User: The target is a PemK family protein from Halobacteria.

Target sequence: MSVERGDVVWSDDPFKDGAAGRPWLVLNDEMHPFGDEQHMAVALSTSGHDAAIPIREADWIDGGTPKRSYVLPWAIHSPQRADVTHRQGRLDAAIVTRTVEQLLAYIEPDE

Starting minibinder sequence: MTEQEFLEVVKKHFFSDDEDIDNLAQQLAVEEYIAQGASKDGDFSEFLKFYKKYSEEAKEQLENQ

A model of the two together, with the target as the first chain:
């Protein structure tokens, strides 16, 4: 299975002790120094938040989620390639760019 | 807001009962989808058939905790 920037993959949820995973949006490209073994990703959630990025039907190049979902640019995880269960879809580059810009705004110093 | 209040907001966001049920249904659907020999780059429409099957089971499992 190939996993690329913009793919939405099902993998373990590090914030929860339950058996269920969740979908993750992959943000890294081939420049990731360990991209063969792990990814840089942010969570998708069905819960809307003012800062979350809503996903519209047209934003899916391929696949999707069963319920309307949002990208959470602050909910960062580095899933291992071996723990990725399947690739569930792919989001358009515009959503990925918005996500990265918002993530950088949270961590980039003001001055 | 205090640090503890912030952490409680984050926990609620990721651990709502409705989302927990939905994620468990998706997990069970993925496990059966893969067990039937589907590709990890599988068809989303086929995945949704398994998702519908497991939605009721996920509710029961979480409600029985």
């Amino acid at each position: 299975m190939s996993v690329e920037r913009g793919d939405v993959v099902w993998s373990d949820d590090p914030f929860k002790d339950g058996a269920a995973g969740r979908p993750w949006l992959v943000l890294n490209d081939e420049m990731h120094p360990f991209g063969d073994e792990q990814h840089m990703a942010v969570a998708l959630s069905t819960s809307g938040h003012d800062a979350a990025i809503p996903i519209r039907e047209a934003d899916w190049i391929d696949g999707g989620t069963p319920k309307r979902s949002y990208v959470l640019p602050w909910a960062i995880h580095s899933p291992q390639r071996a723990d990725v269960t399947h690739r569930q879809g792919r989001l358009d580059a515009a959503i990925v760019t918005r996500t990265v810009e918002q993530l950088l705004a949270y961590i980039e110093p003001d001055e | 807001m205090t640090e503890q209040e912030f952490l409680e907001v984050v926990k609620k966001h990721f651990f709502s009962d409705d989302e927990d049920i939905d994620n468990l249904a998706q997990q069970l659907a993925v496990e059966e989808y893969i067990a039937q020999g589907a590709s990890k780059d599988g068809d989303f429409s086929e995945f949704l058939k398994f998702y519908k099957k497991y939605s009721e089971e996920a509710k029961e499992q979480l409600e029985n905790q």

Reply: Every structure and every effect on binding discussed here is a computed prediction, not a measurement.

User: What does H13A+D22N do to the binder?

Reply: It is predicted to be damaging. Ala13 makes a backbone hydrogen bond to target Lys67, and Asn22 trades packing on that lysine for a hydrogen bond to target Thr46. However, the binder shifts, losing packing against target Lys16 and Thr85, which may outweigh the gains.

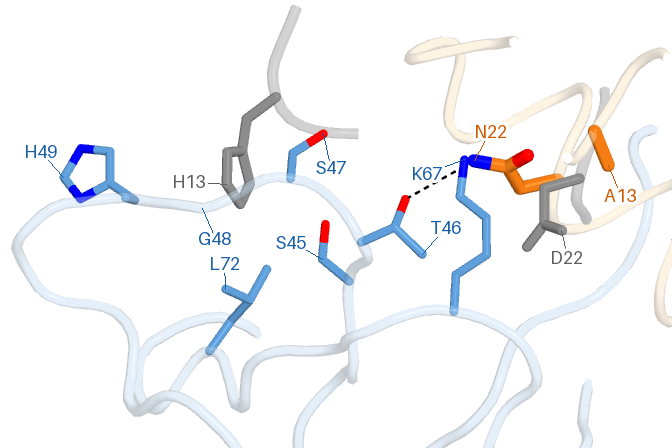
H13A+D22N near target Thr46 and Lys67, with old side chains gray, new ones orange and target residues blue. In every panel, a dashed line is a polar contact in that particular model; a bond that most other predictions lack is treated as absent in the text.

User: What about F15L+E19Y?

Reply: This mutant is predicted to be severely damaging, with no reliable binding mode. In the parent, Phe15 rests against target Phe15 and Lys16, while Glu19 forms a salt bridge with target Arg22 and hydrogen bonds to Ser45 and Thr46. Neutral tyrosine cannot keep that bridge, a plausible cause.

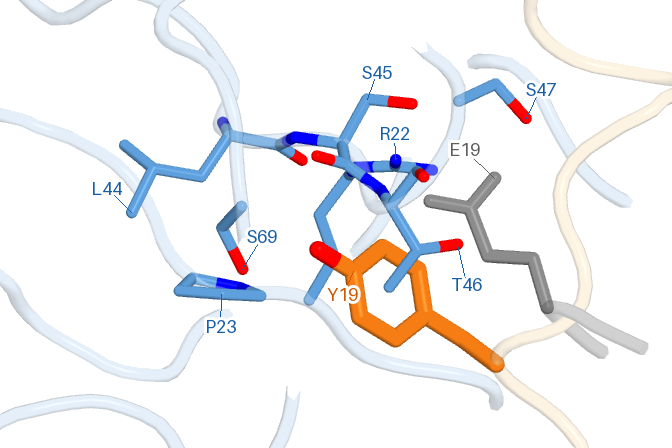
E19Y near target Arg22, Ser45 and Thr46.

User: And N23W+Q26V?

Reply: The pair is predicted to be highly damaging and leaves the binder's placement uncertain. Both original residues lie against target Trp10. Tryptophan may crowd that spot, and valine cannot reproduce Gln26's hydrogen bond to target Gln88.

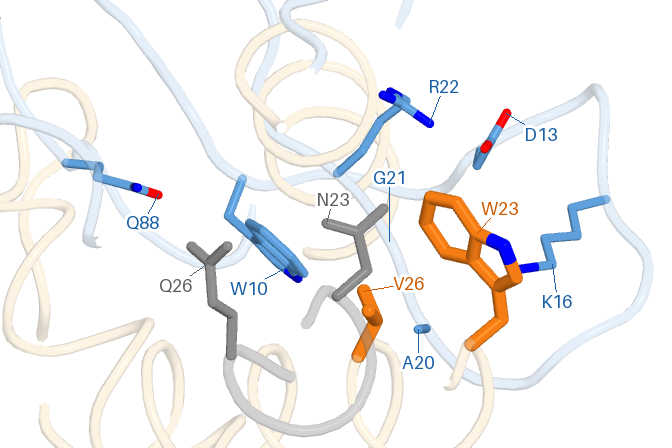
N23W+Q26V overlaid on the parent's pose, near target Trp10 and Gln88.

User: How does H13L+Q26H+F44Y fare?

Reply: It is predicted to be tolerated, essentially neutral, so the parent stays. His26 still touches target Trp10 but hydrogen bonds to His86 instead of Gln88. Tyr44 adds hydrogen bonds to the target backbone at Gly64 and Thr65, while position 13 remains peripheral. Lost packing on target Ala20 and Pro66 may offset the gains.

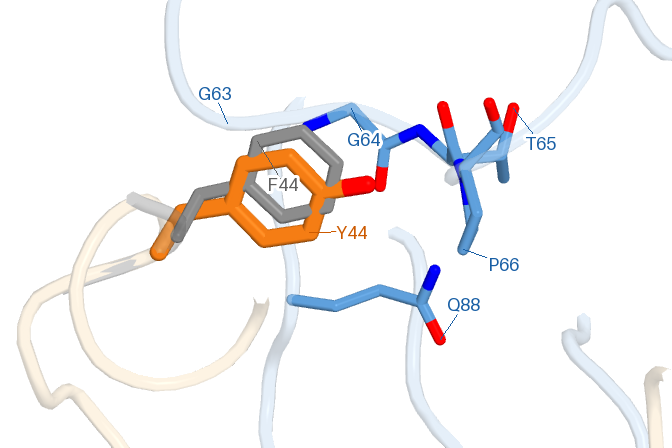
F44Y beside target Gly64, Thr65 and Gln88.

User: What happens with D22N+F44Y+S55K?

Reply: This combination is predicted to be advantageous and becomes the parent. Tyr44 keeps phenylalanine's packing on the target's Gly63–Thr65 loop, adding a hydrogen bond to the Thr65 backbone and contact with Gln88. Asn22 still lies against target Lys67, and position 55 has no stable contact before or after. Tyrosine's hydroxyl plausibly helps, though its effect is not isolated.

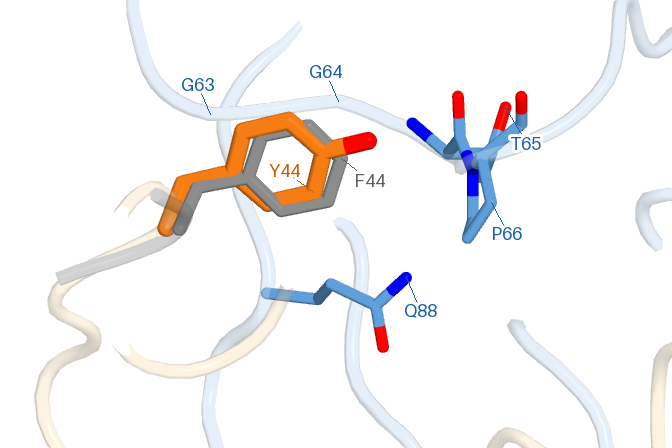
F44Y with target Gly63, Thr65 and Gln88.

User: And D18R+Q26M?

Reply: It is predicted to be very damaging, and no dependable complex emerges. Asp18 only grazes target Lys67, but arginine could bring like charges together. Methionine removes the amide of Gln26, which sits by target Trp10.

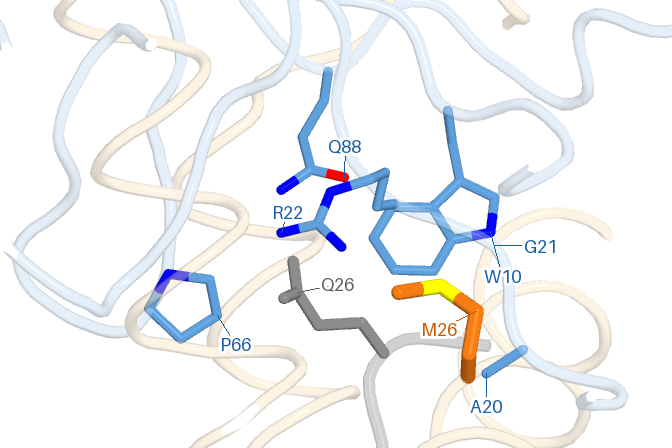
Q26M overlaid on the parent's pose, near target Trp10 and Pro66.

User: What does N23I+Q26F do?

Reply: These mutations are predicted to be severely damaging, without a trustworthy pose. Both put hydrophobic side chains in place of helix 2 amides facing target Trp10. Shape and polarity may matter more there than added hydrophobic surface.

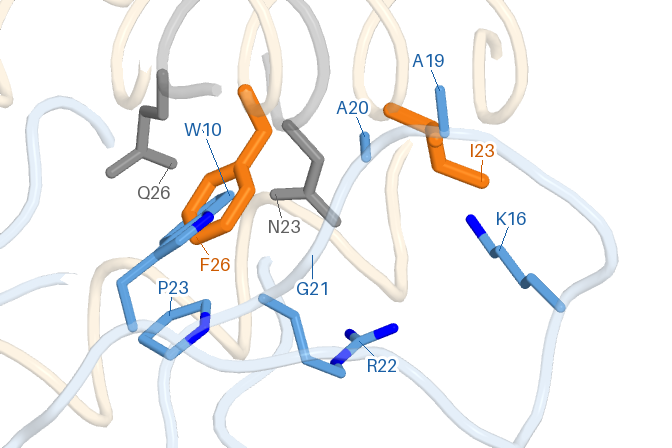
N23I+Q26F overlaid on the parent's pose, near target Trp10 and Arg22.

User: How about Y44R+F47L?

Reply: The prediction is strongly damaging, with no clear docking. In the parent, these helix 3 rings cover the target's Gly63–Pro66 loop, His86 and Gln88. Flexible arginine and smaller leucine probably cover that surface poorly.

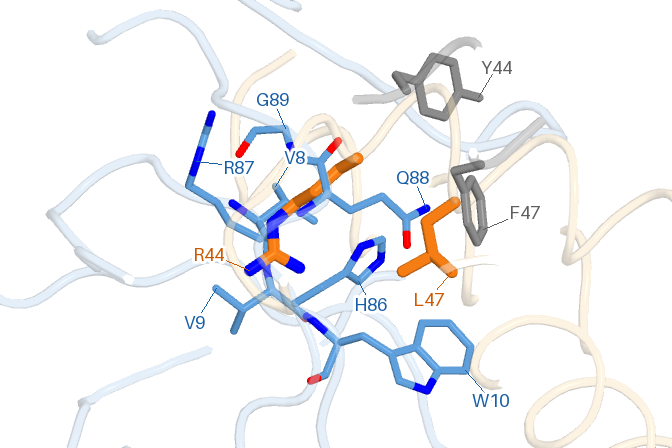
Y44R+F47L overlaid on the parent's pose, near target His86 and Gln88.

User: And F15Y+N23Y?

Reply: This mutant is predicted to be damaging. Tyr23 reaches beyond target Trp10 to Arg22, Pro23 and Thr46 and hydrogen bonds to the Leu44 backbone. Binder position 15, however, loses its hold on target Phe15 and Lys16, which may cost more than Tyr23 adds.

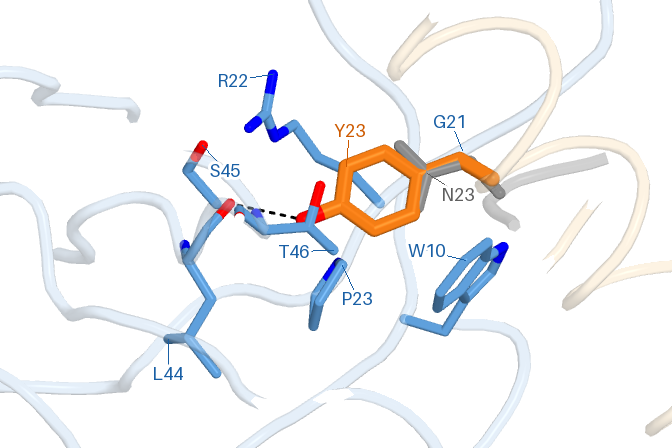
N23Y among target Trp10, Arg22, Pro23 and Leu44.

User: What comes of N23S+Q27R+Y44D?

Reply: It is predicted to be highly damaging, leaving no credible pose. The parent's Gln27 hydrogen bonds to target Trp10 and the Gly21 backbone, a geometry arginine may not match. Ser23 offers target Trp10 less surface, and Asp44 lacks the ring that covers the target's glycine loop. Any of these could contribute.

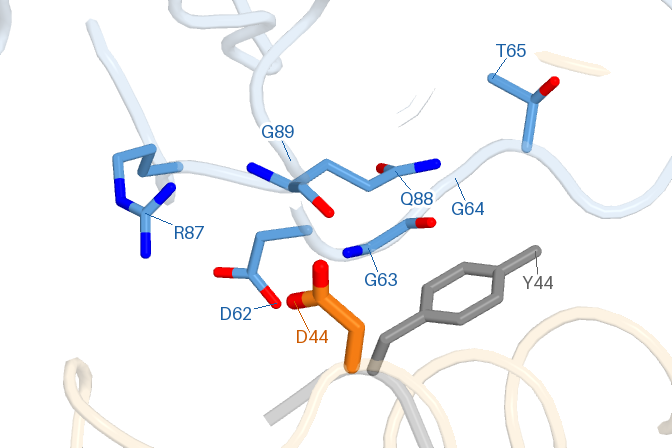
Y44D overlaid on the parent's pose, near target Gly64, Thr65 and Gln88.

User: What about H13E+V30F?

Reply: Together they are predicted to be very damaging, and the binding mode becomes uncertain. In this parent, His13 touches target His49, and Val30 fits against target Thr85 and His86. Phenylalanine may be too large there, though the added charge could also matter.

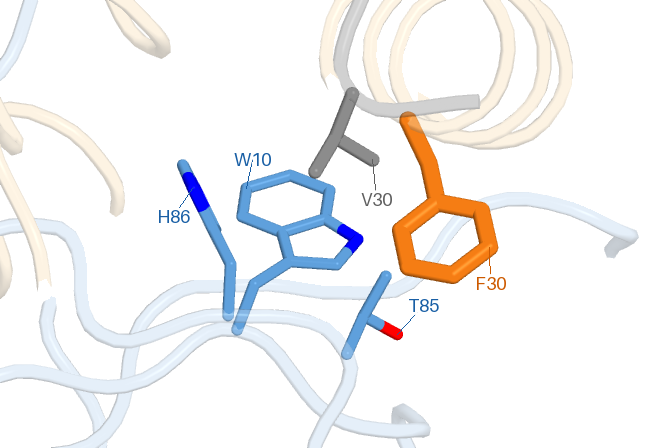
V30F overlaid on the parent's pose, near target Thr85 and His86.

User: And E19M+L24I+Y44F?

Reply: This set is predicted to be severely damaging, with no reliable complex. Met19 cannot keep the salt bridges to target Lys16 and Arg22, Ile24 reshapes the side chain facing target Ala20, and Phe44 lacks a hydroxyl for the target's Thr65 backbone. Lost polar contacts are a likely cause.

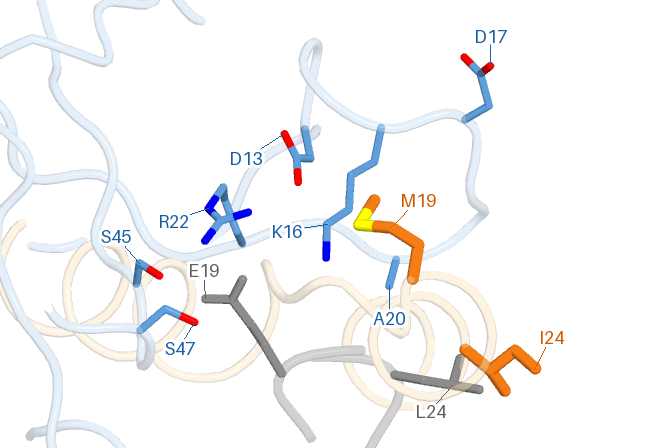
E19M+L24I overlaid on the parent's pose, near target Lys16, Ala20 and Arg22.

User: How does F14V+K52A fare?

Reply: It is predicted to be strongly advantageous and is carried forward. Phe14 contacts target Lys16, Leu72 and Ala75, whereas Val14 merely brushes target Lys67. The binder shifts, bringing His13 against target Pro66 and Lys67, with a backbone hydrogen bond to the latter. Neither residue at 52 makes a lasting contact. Removing the ring may let helix 1 settle better, but the two mutations are not separated.

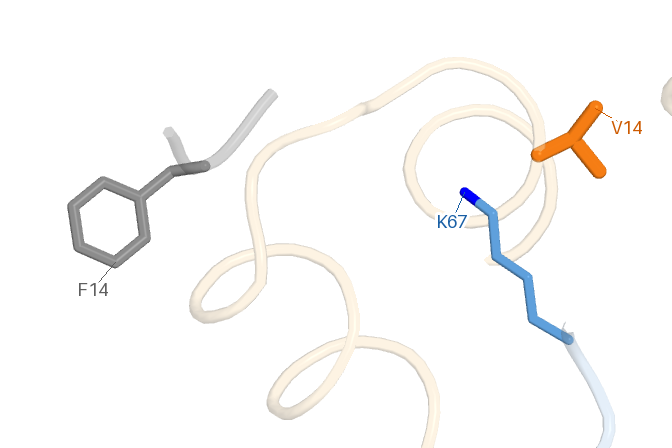
F14V near target Lys67, with the old binder overlaid on the new pose.

User: What does Q36M+G42F do?

Reply: The pair is predicted to be damaging. Position 36 stays off the interface and Phe42 gains contact with target His86, but His13 lets go of target Pro66 and Lys67. Replacing a flexible loop glycine may disturb the binder's seating.

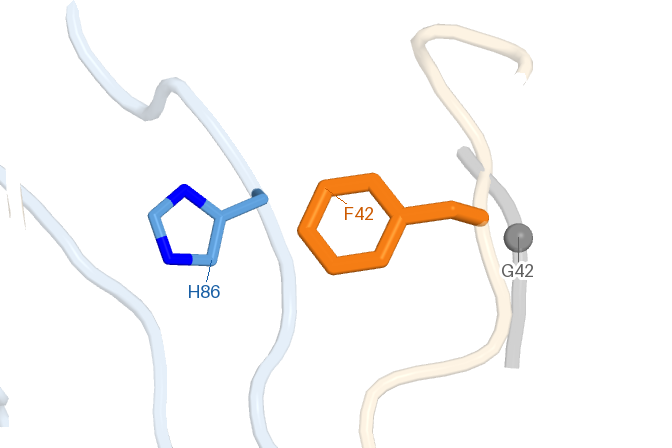
G42F beside target His86.

User: And L24Q+Q61E?

Reply: This mutant is predicted to be highly damaging. Leu24 rests on target Ala20, which Gln24 scarcely reaches, and Glu19 loses its salt bridge to target Lys16. Position 61 makes no stable contact either way, so the lost hydrophobic match with alanine is the likelier cause.

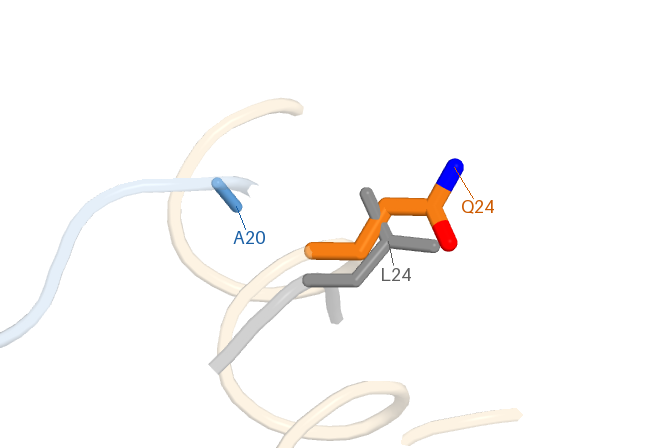
L24Q beside target Ala20.

User: What about E3H+H13A+G42F?

Reply: It is predicted to be very damaging. Phe42 reaches target His86 and Gln88, and position 3 stays unengaged. The binder shifts, and its residues 13 and 16 lose backbone hydrogen bonds to target Lys67, while Asn22 loses its bond to target Thr46. Both mutants containing G42F fare poorly, which casts suspicion on it.

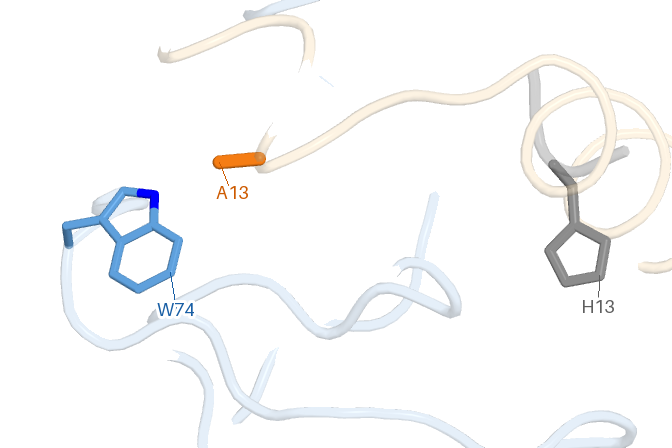
H13A with target Trp74, the old binder overlaid on the new pose.

User: How about V14L+F47W+Y51F?

Reply: The prediction is severely damaging, with no convincing pose. In the parent, Val14 and Phe47 only skim the target, while Tyr51 leans on target Pro66. Larger residues at 14 and 47 might crowd the interface, but the contacts give no clear explanation.

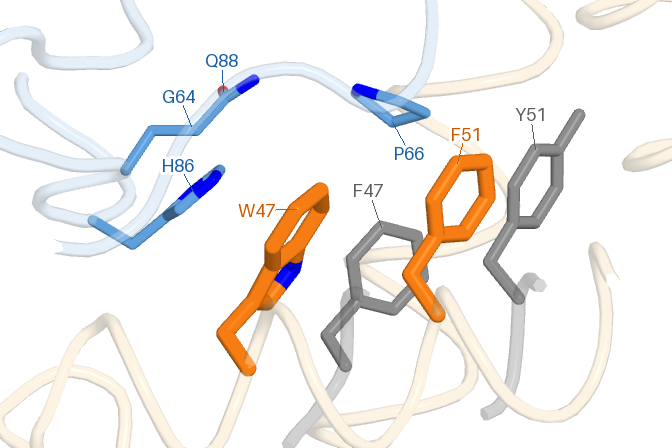
F47W+Y51F near target Pro66 and His86.

User: And E19M+L48D?

Reply: These are predicted to be strongly damaging, leaving the docking unresolved. Met19 again removes the charge paired with target Lys16 and Arg22. Leu48 covers the target's Gly63–Pro66 loop, where burying aspartate would probably be costly.

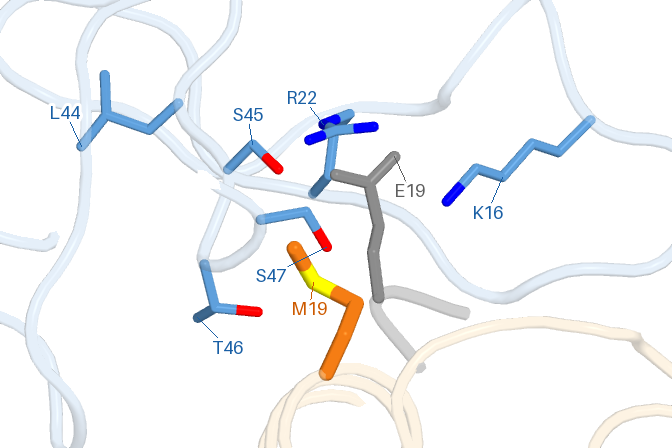
E19M near target Lys16, Arg22 and Ser45.

User: What happens with H13A+Y51I?

Reply: It is predicted to be advantageous and becomes the parent. Ile51 keeps tyrosine's contact with target Pro66. Ala13 largely releases target Pro66 and Lys67, but Val14 now meets that proline, and binder Ser45 hydrogen bonds to the target's Gly63 backbone. The fit around this loop may improve. Since H13A also appears in damaging mutants, it cannot be called helpful by itself.

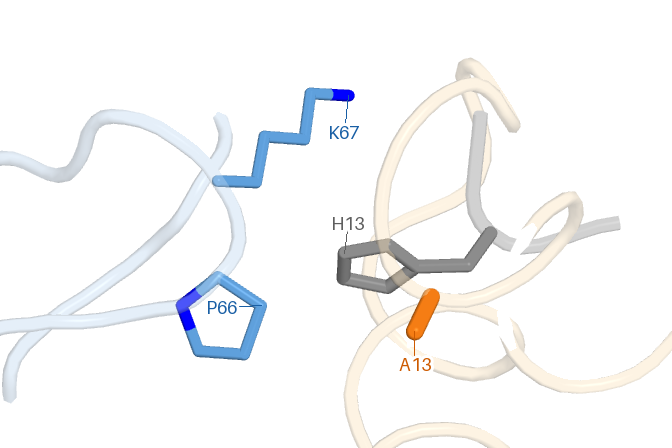
H13A beside target Pro66 and Lys67.

User: Which design is best overall?

Reply: The one carrying H13A+F14V+D22N+F44Y+Y51I+K52A+S55K, which is predicted to be strongly advantageous over the start and has a confidently modelled interface.

Final sequence: MTEQEFLEVVKKAVFSDDEDINNLAQQLAVEEYIAQGASKDGDYSEFLKFIAKYKEEAKEQLENQ

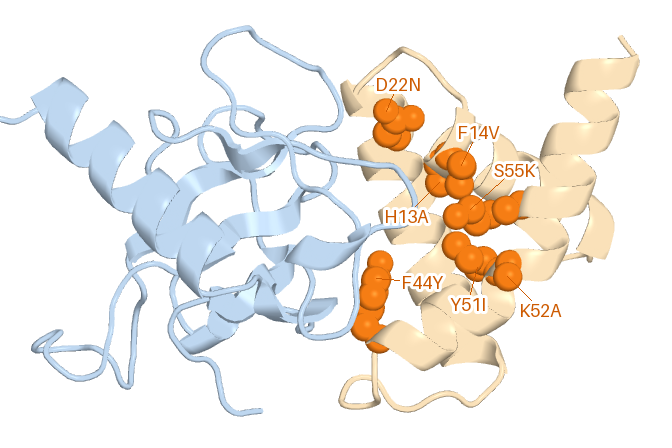
The final complex, with the target pale blue, the binder pale orange and side chains that differ from the start as orange spheres.

User: What does this target want from a binder?

Reply: On helix 2, the predictions favor acidic residues at 19 and 20 for target Arg22 and Lys16, and amides at 23, 26 and 27 around target Trp10, although histidine at 26 is tolerated in one combination. Asn22 hydrogen bonds to target Thr46 and Lys67, while the modest hydrophobic side chains of Leu24 and Val30 meet target Ala20 and His86.

Around the target's Gly63–Pro66 loop, they favor aliphatic residues at binder positions 14, 48 and 51, plus tyrosine at 44, which both packs and hydrogen bonds to target Gln88.

They disfavor neutralizing binder position 19, putting large hydrophobic residues at 23, 26, 30 or 42, making 24 polar, and placing charges at 44 or 48. These preferences are inferred from combined mutations, and a new local contact is best judged against what the rest of the interface loses.